# Antibody Fv variants against Topoisomerase I damage affected protein 2

A lysine projects from a helix of Topoisomerase I damage affected protein 2, from Agaricomycotina, into the light-chain loops of an antibody Fv. The heavy chain faces another helical stretch, rich in glutamate and arginine. All structures and outcomes here are computed predictions, with no experimental test behind them.

Target sequence: MMSPTGLRSPSNPRSAAASPRPSFDSDLLRAYMKKLLQSTLQTATWPPARERDRVKAWMKEIGERVKERMLEIQPRGYKYIVMTQINENLGQGGRADMVCHWEDTDTVAQEMFANESIICICVAFAVRTI

Starting Fv: VH: EVQLQESGAELMKPGASVKISCKATGYIVTKYYTEWIKQRPGHSLEWIGEIYPSFGRIYYNEKVKGKVTFTADASSNTAYMQLSSLTSEDSAVYYCARPYAGHAYWGQGTTLTVSS VL: DIELTQSPATLSVTPGDSVSLSCRASQSVELLFHWYQQKSHESPRLLIKSVSKSLSGIPSRFSGSGSGTDFTLSINSVETEDFGVYFCQQDYYFPDTFGGGTKLDIK

Predicted structure:
Amino acid sequence: MMSPTGLRSPSNPRSAAASPRPSFDSDLLRAYMKKLLQSTLQTATWPPARERDRVKAWMKEIGERVKERMLEIQPRGYKYIVMTQINENLGQGGRADMVCHWEDTDTVAQEMFANESIICICVAFAVRTI
Amino acid sequence: EVQLQESGAELMKPGASVKISCKATGYIVTKYYTEWIKQRPGHSLEWIGEIYPSFGRIYYNEKVKGKVTFTADASSNTAYMQLSSLTSEDSAVYYCARPYAGHAYWGQGTTLTVSS
Amino acid sequence: DIELTQSPATLSVTPGDSVSLSCRASQSVELLFHWYQQKSHESPRLLIKSVSKSLSGIPSRFSGSGSGTDFTLSINSVETEDFGVYFCQQDYYFPDTFGGGTKLDIK
Repeated sequence: MMSPTGLRSPSNPRSAAASPRPSFDSDLLRAYMKKLLQSTLQTATWPPARERDRVKAWMKEIGERVKERMLEIQPRGYKYIVMTQINENLGQGGRADMVCHWEDTDTVAQEMFANESIICICVAFAVRTI
Repeated sequence: EVQLQESGAELMKPGASVKISCKATGYIVTKYYTEWIKQRPGHSLEWIGEIYPSFGRIYYNEKVKGKVTFTADASSNTAYMQLSSLTSEDSAVYYCARPYAGHAYWGQGTTLTVSS
Repeated sequence: DIELTQSPATLSVTPGDSVSLSCRASQSVELLFHWYQQKSHESPRLLIKSVSKSLSGIPSRFSGSGSGTDFTLSINSVETEDFGVYFCQQDYYFPDTFGGGTKLDIK
């Protein structure tokens, strides 16, 4: 793939459009997500089988709080999807990646937290609505 | 319209306890953080902590652990901060606030005076 | 705890001057950094959230910039209603912390 730095970044590609729409500030969201995952899960341990509803509760809390922050950052013009996954940390290996067909105004923020007992991955999508 | 209305000024004796209220209108208090901030005269702002009632999350500044207790009441849409074992160091204005709502909202402040 | 060091402690200016207020964090606080104005006998007022984002109703002469550990509040052409105390705040690390304040006095 060609990635010459100047070819896809003309001197004024976005400002030539009619009134540019506000974009979603994913860097700001990532800062919040780092804080949220650490504060929520810092002392978390993988629960016994009888208490696995606790994992569901963590995922719901994280997802709702990330979603609410996304709405504070950009209240209109986007649909938001937050996926939260928590696994027990057994020293296992793993890798995940994502390939998207996006418009320029669509974005994604991803953050991970791990301690000796759990691994959490949170992915937040901001998809522009038209 | 979002508003936070705090309870009125308090004059207290050392050793007593006091409970400051923060009534929210325009939103459901249990679905957002309520922060508590202390300001002594001529000093900067001091974060006391915050509560997110829907998820049972409470964070206290370590400096005030054991001194403060946060609660919230969904039926009255009110958050509370209780301070115990009052000393002259607790004399200050206490604010409740809701951060990050696109418009940060602060109560008007509750002045607490602790004197013997 | 994250220390926020504001400088100068006091800044005396003539209306029409442009000024910059500095706040330095002891560690990076990412973008979770905010500026407040407090006038005498009032609650603090959020001016700039997330480093550089002005709230609705804040005059355009106020702007924020910076990253990581070094942050600046700029006031372009100070007006008489701008005097008061300005505080910086970080809420990336617990506990949230505020700077010591910069008092903006009119000469």

Binder residues are marked HC (heavy chain) or LC (light chain); unmarked residues, such as that lysine, K35, are the target's. Numbering is sequential along each chain.

## Round 1: LC Y92D

LC Y92D, in CDR-L3, is predicted to bind far worse than the start. The tyrosine rests against A31 and K35, whereas the aspartate variant cannot be placed reliably. A negative charge near lysine apparently cannot replace that packing.

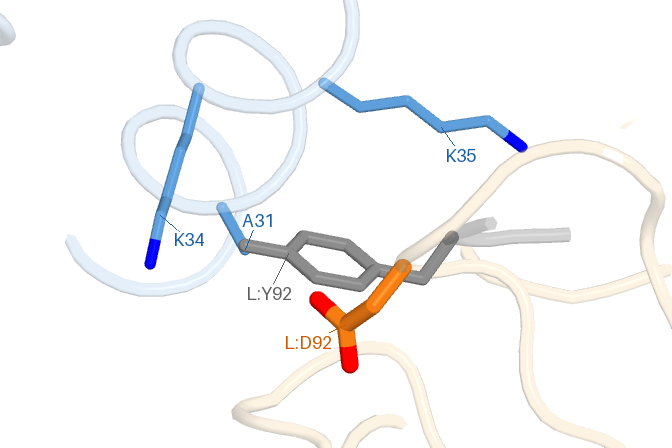
LC Y92D beside A31, K34 and K35, with the old side chain gray, the new one orange and target residues blue. In every panel, a dashed line is a polar contact in that particular model; the text goes by what most predictions agree on, which may be fewer bonds.

## Round 2: LC L31D

The CDR-L1 swap LC L31D is expected to hurt badly. Leucine lies against D27 and L28, and aspartate yields no dependable model of the complex. It probably sacrifices nonpolar contact with L28 while repelling D27.

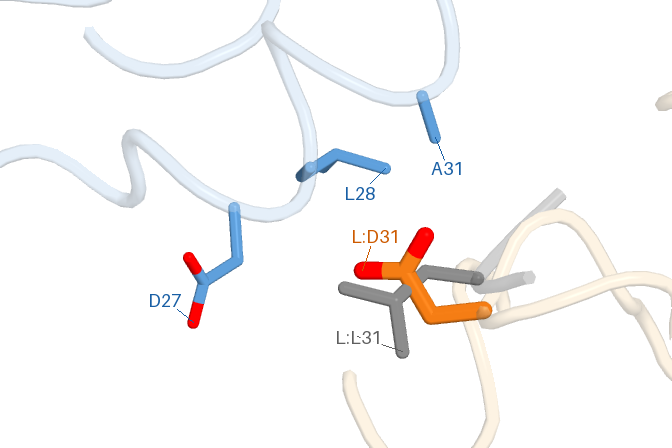
LC L31D overlaid on the earlier pose, near D27, L28 and A31.

## Round 3: HC R57L

With HC R57L in CDR-H2, predicted binding is much worse. Arginine contacts T40 and forms a salt bridge with E61, despite the like charge of R65 nearby. The variant's placement is uncertain, but a shorter, neutral leucine cannot make that bridge, which may explain the loss.

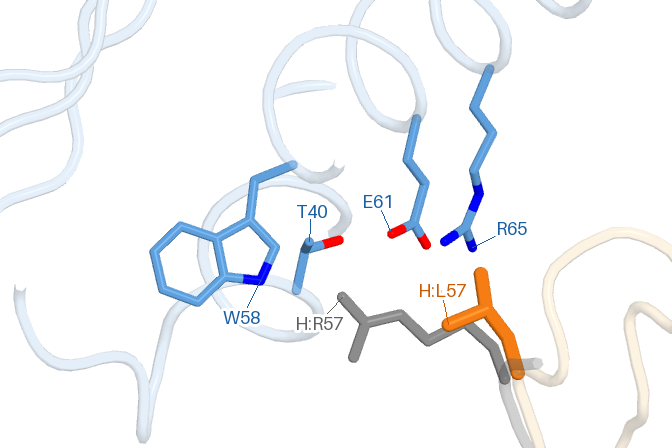
HC R57L overlaid on the earlier pose, with T40, W58, E61 and R65.

## Round 4: LC D96E

LC D96E, in CDR-L3, leaves predicted binding about the same, so the start remains the current lead. Aspartate only grazes K35, while the longer glutamate reaches it in a salt bridge, and HC Y32 gains contact with E72. The contacts do not explain why this brings no benefit.

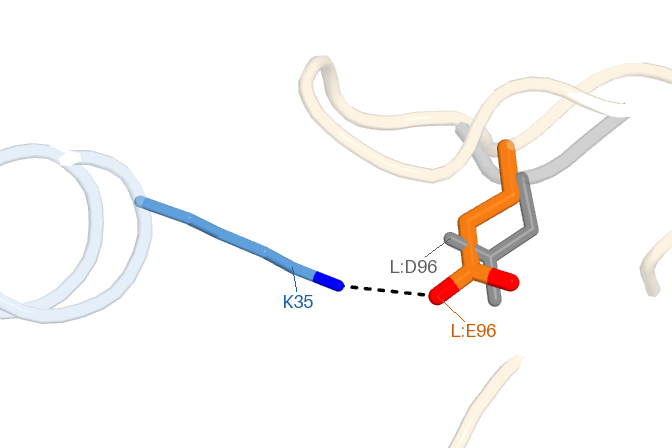
LC D96E next to K35.

## Round 5: LC F94Y

LC F94Y, also in CDR-L3, is predicted to bind better and becomes the current lead. Either ring sits against K35 and S39. The new contacts appear elsewhere: HC R98 forms a salt bridge with E72, HC Y32 touches E72, and HC A101 meets I73. The added hydroxyl may suit its polar surroundings and shift how the Fv sits.

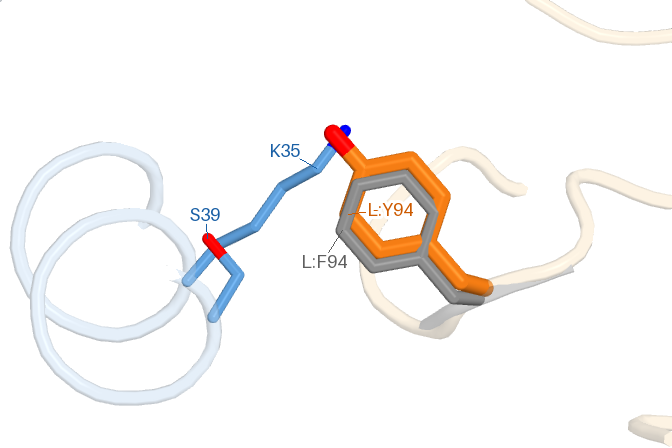
LC F94Y with K35 and S39.

## Round 6: LC Y92M

The swap LC Y92M is expected to help, and it is carried forward. Tyrosine at this stage lies against K34 and K35; methionine keeps only K34. HC Y100 moves from E72 to R69, and HC A101 leaves I73. Taken with round 1, this suggests that the position needs nonpolar bulk against the lysine's hydrocarbon stem, but not necessarily a ring.

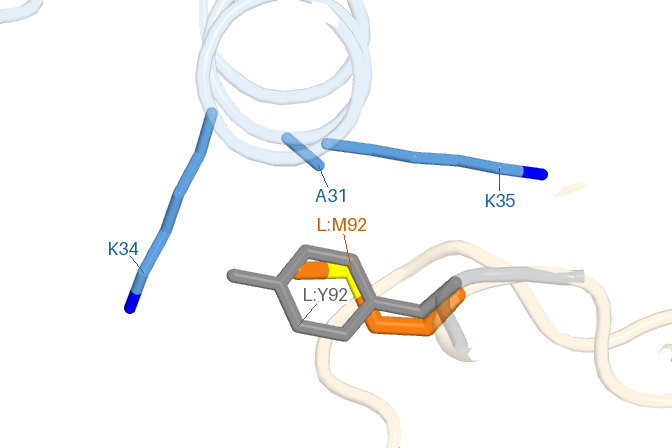
LC Y92M beside A31, K34 and K35.

## Round 7: HC A101V + LC D91F

Together, HC A101V + LC D91F, in CDR-H3 and CDR-L3, are predicted to bind better, and both join the current lead. Alanine only brushes E72, while the larger valine reaches L28, R69 and I73. LC F91 retains the aspartate's backbone hydrogen bond to K35, and HC Y100 loses R69. Added nonpolar bulk is a plausible cause, though neither swap can be credited alone.

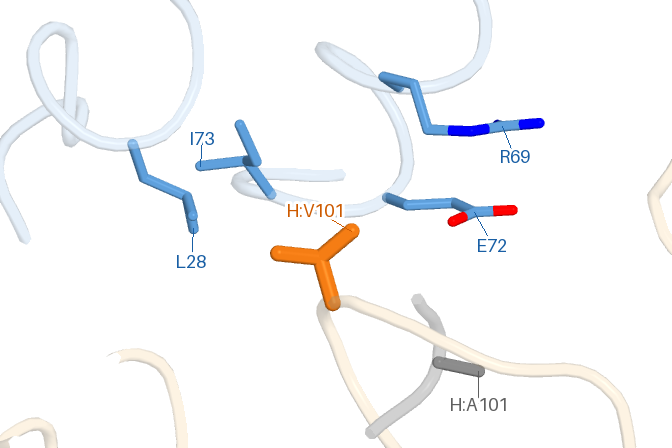
HC A101V among L28, R69, E72 and I73, with the old binder overlaid on the new pose.

## Round 8: HC Y33F

In CDR-H1, HC Y33F is expected to help and is kept. Tyrosine hydrogen-bonds to Y32 and R65; phenylalanine instead leans on R65. HC Y100 and LC F91 both gain contact with Y32, while HC V101 loses L28 and I73. Removing the hydroxyl may let these rings settle around Y32, outweighing the lost hydrogen bonds.

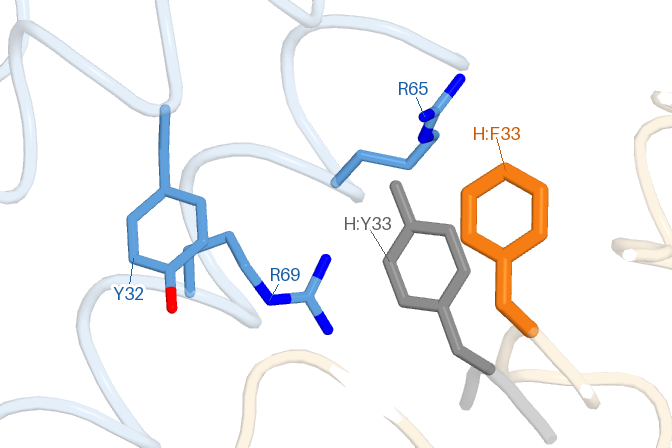
HC Y33F with Y32, R65 and R69.

## Round 9: HC F55Y

HC F55Y, in CDR-H2, is expected to make little difference and is not adopted. Phenylalanine spans E61, E64 and R65, and tyrosine keeps E61 and R65. The shared ring seems to do the work.

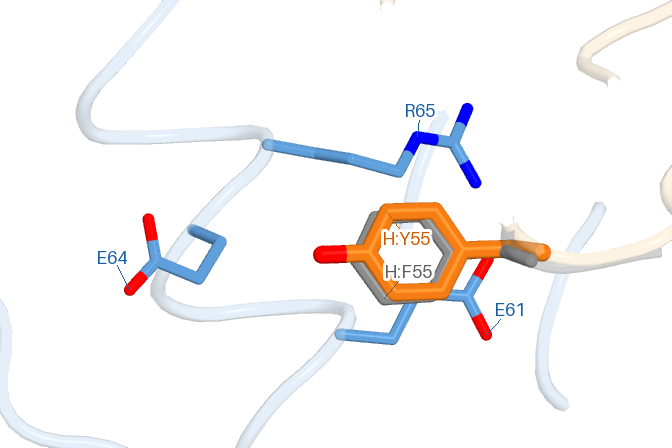
HC F55Y alongside E61, E64 and R65.

## Round 10: LC D96N

Predicted binding is essentially unchanged by LC D96N, and the current lead stands. By now the aspartate forms a salt bridge with K35, which neutral asparagine scarcely reaches. HC V101 also loses E72, and LC F91 loses Y32. As in round 4, this bridge appears to be worth little, perhaps because pairing the charges costs them favorable contact with water.

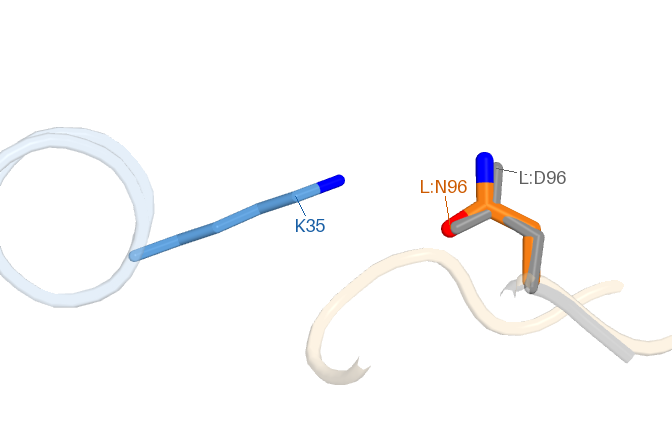
LC D96N next to K35.

## Round 11: HC R98E

HC R98E, a charge reversal in CDR-H3, is predicted to bind far worse than the current lead. Arginine pairs with E72, and no trustworthy arrangement emerges for glutamate. Turning attraction into repulsion is the likely cause.

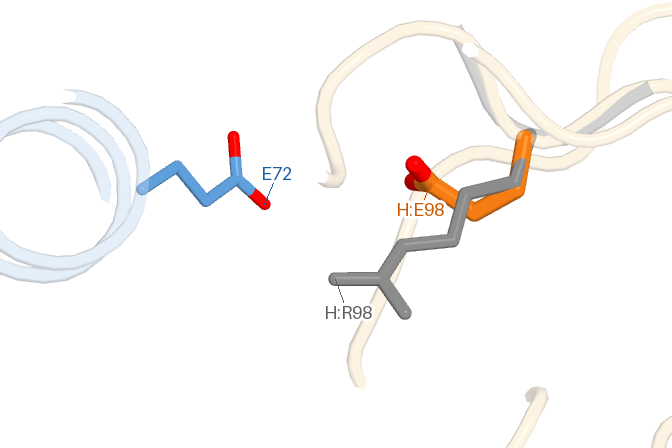
HC R98E overlaid on the earlier pose, near E72.

## Round 12: HC Y52R

The CDR-H2 swap HC Y52R is expected to hurt severely. Tyrosine lies against R65, while the arginine variant has no reliable docking. Although glutamates are nearby, replacing a ring with a positive charge beside R65 probably both removes packing and adds repulsion.

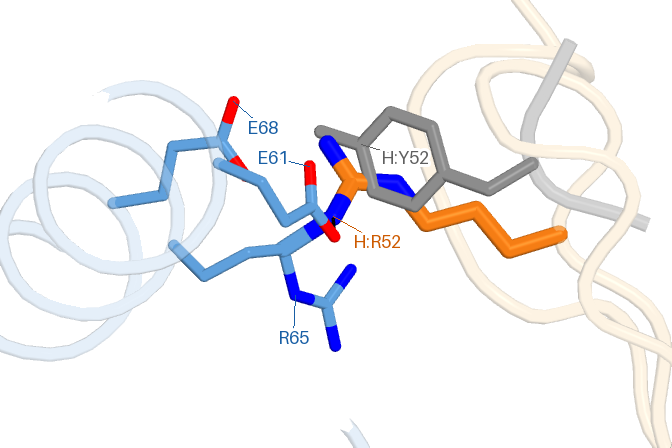
HC Y52R with E61, R65 and E68.

## Round 13: HC V101H

HC V101H is predicted to bind about as well as the current lead, which keeps its valine. Valine now rests on E72, which histidine hardly meets. Elsewhere, HC Y100 gains a backbone hydrogen bond to R69 and LC K53 settles against D25, possibly offsetting the loss.

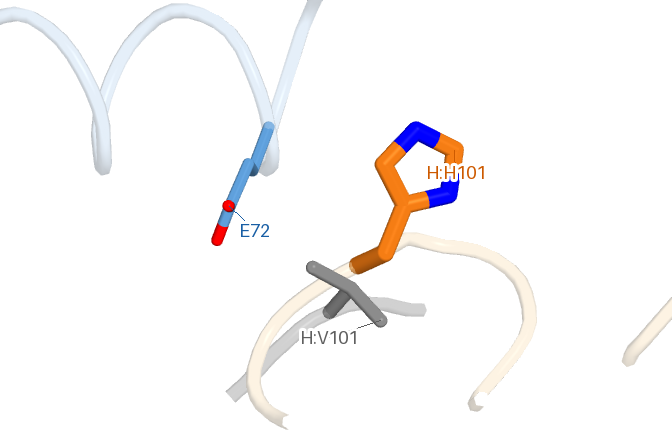
HC V101H beside E72.

## Round 14: HC F55L

Much worse binding is predicted for HC F55L. Phenylalanine covers E61, E64 and R65, but the leucine variant cannot be positioned with confidence. Since tyrosine is tolerated, the site seems to need a broad, flat ring rather than just a hydrophobic group.

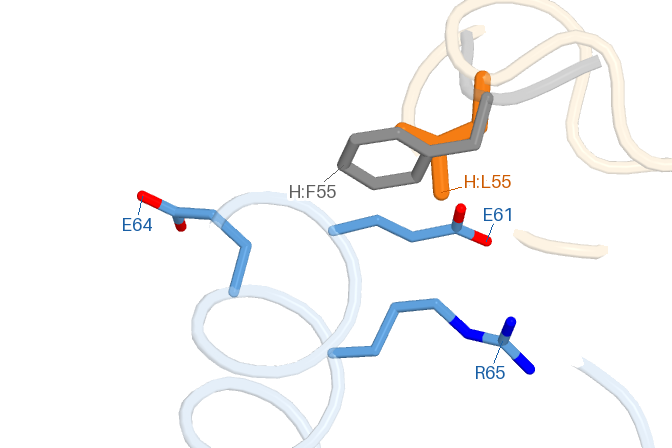
HC F55L overlaid on the earlier pose, with E61, E64 and R65.

## Round 15: HC F55G + HC Y100W

HC F55G + HC Y100W, in CDR-H2 and CDR-H3, is expected to hurt greatly. Glycine gives up the ring's contacts, keeping only a faint touch on E61. Tryptophan retains the tyrosine's contacts with Y32 and R69 and adds E72. Round 14 makes the missing ring the likelier cause, but neither swap is tested alone.

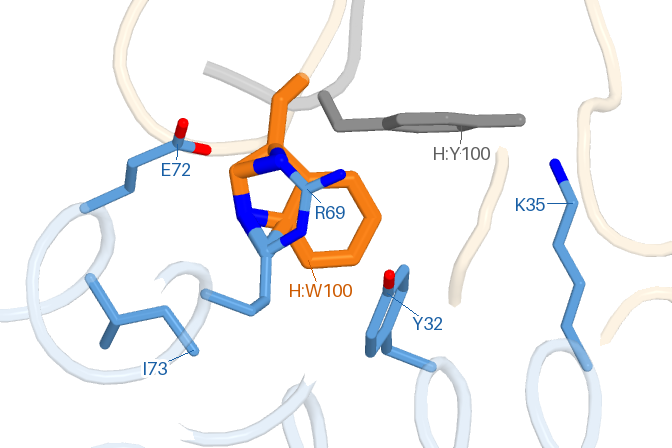
HC Y100W among Y32, K35, R69, E72 and I73.

## The final design

The best design is the one from round 8, carrying HC Y33F + HC A101V + LC D91F + LC Y92M + LC F94Y. It is predicted to bind far better than the start, with a confidently modelled interface.

Final Fv: VH: EVQLQESGAELMKPGASVKISCKATGYIVTKYFTEWIKQRPGHSLEWIGEIYPSFGRIYYNEKVKGKVTFTADASSNTAYMQLSSLTSEDSAVYYCARPYVGHAYWGQGTTLTVSS VL: DIELTQSPATLSVTPGDSVSLSCRASQSVELLFHWYQQKSHESPRLLIKSVSKSLSGIPSRFSGSGSGTDFTLSINSVETEDFGVYFCQQFMYYPDTFGGGTKLDIK

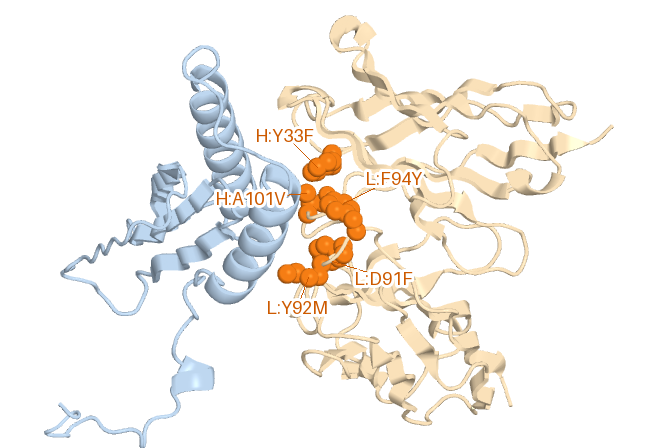
The whole final complex, with the target pale blue, the binder pale orange and side chains that differ from the start as orange spheres.

## What this target wants

Around R65, the predictions favor aromatic rings: phenylalanine at HC 33, tyrosine at HC 52, and either at HC 55. They also favor arginines at HC 57 and HC 98, paired with E61 and E72.

Along the K35 helix, they favor leucine at LC 31, methionine at LC 92 and tyrosine at LC 94. LC F91 and HC V101 are favored as a pair, and the rings of LC F91 and HC Y100 meet Y32. LC 96 tolerates aspartate, glutamate or asparagine, and HC 101 accepts histidine.

The changes to avoid, according to the predictions, are aspartate at LC 31 or LC 92, glutamate at HC 98, arginine at HC 52, leucine at HC 57, and loss of the ring at HC 55.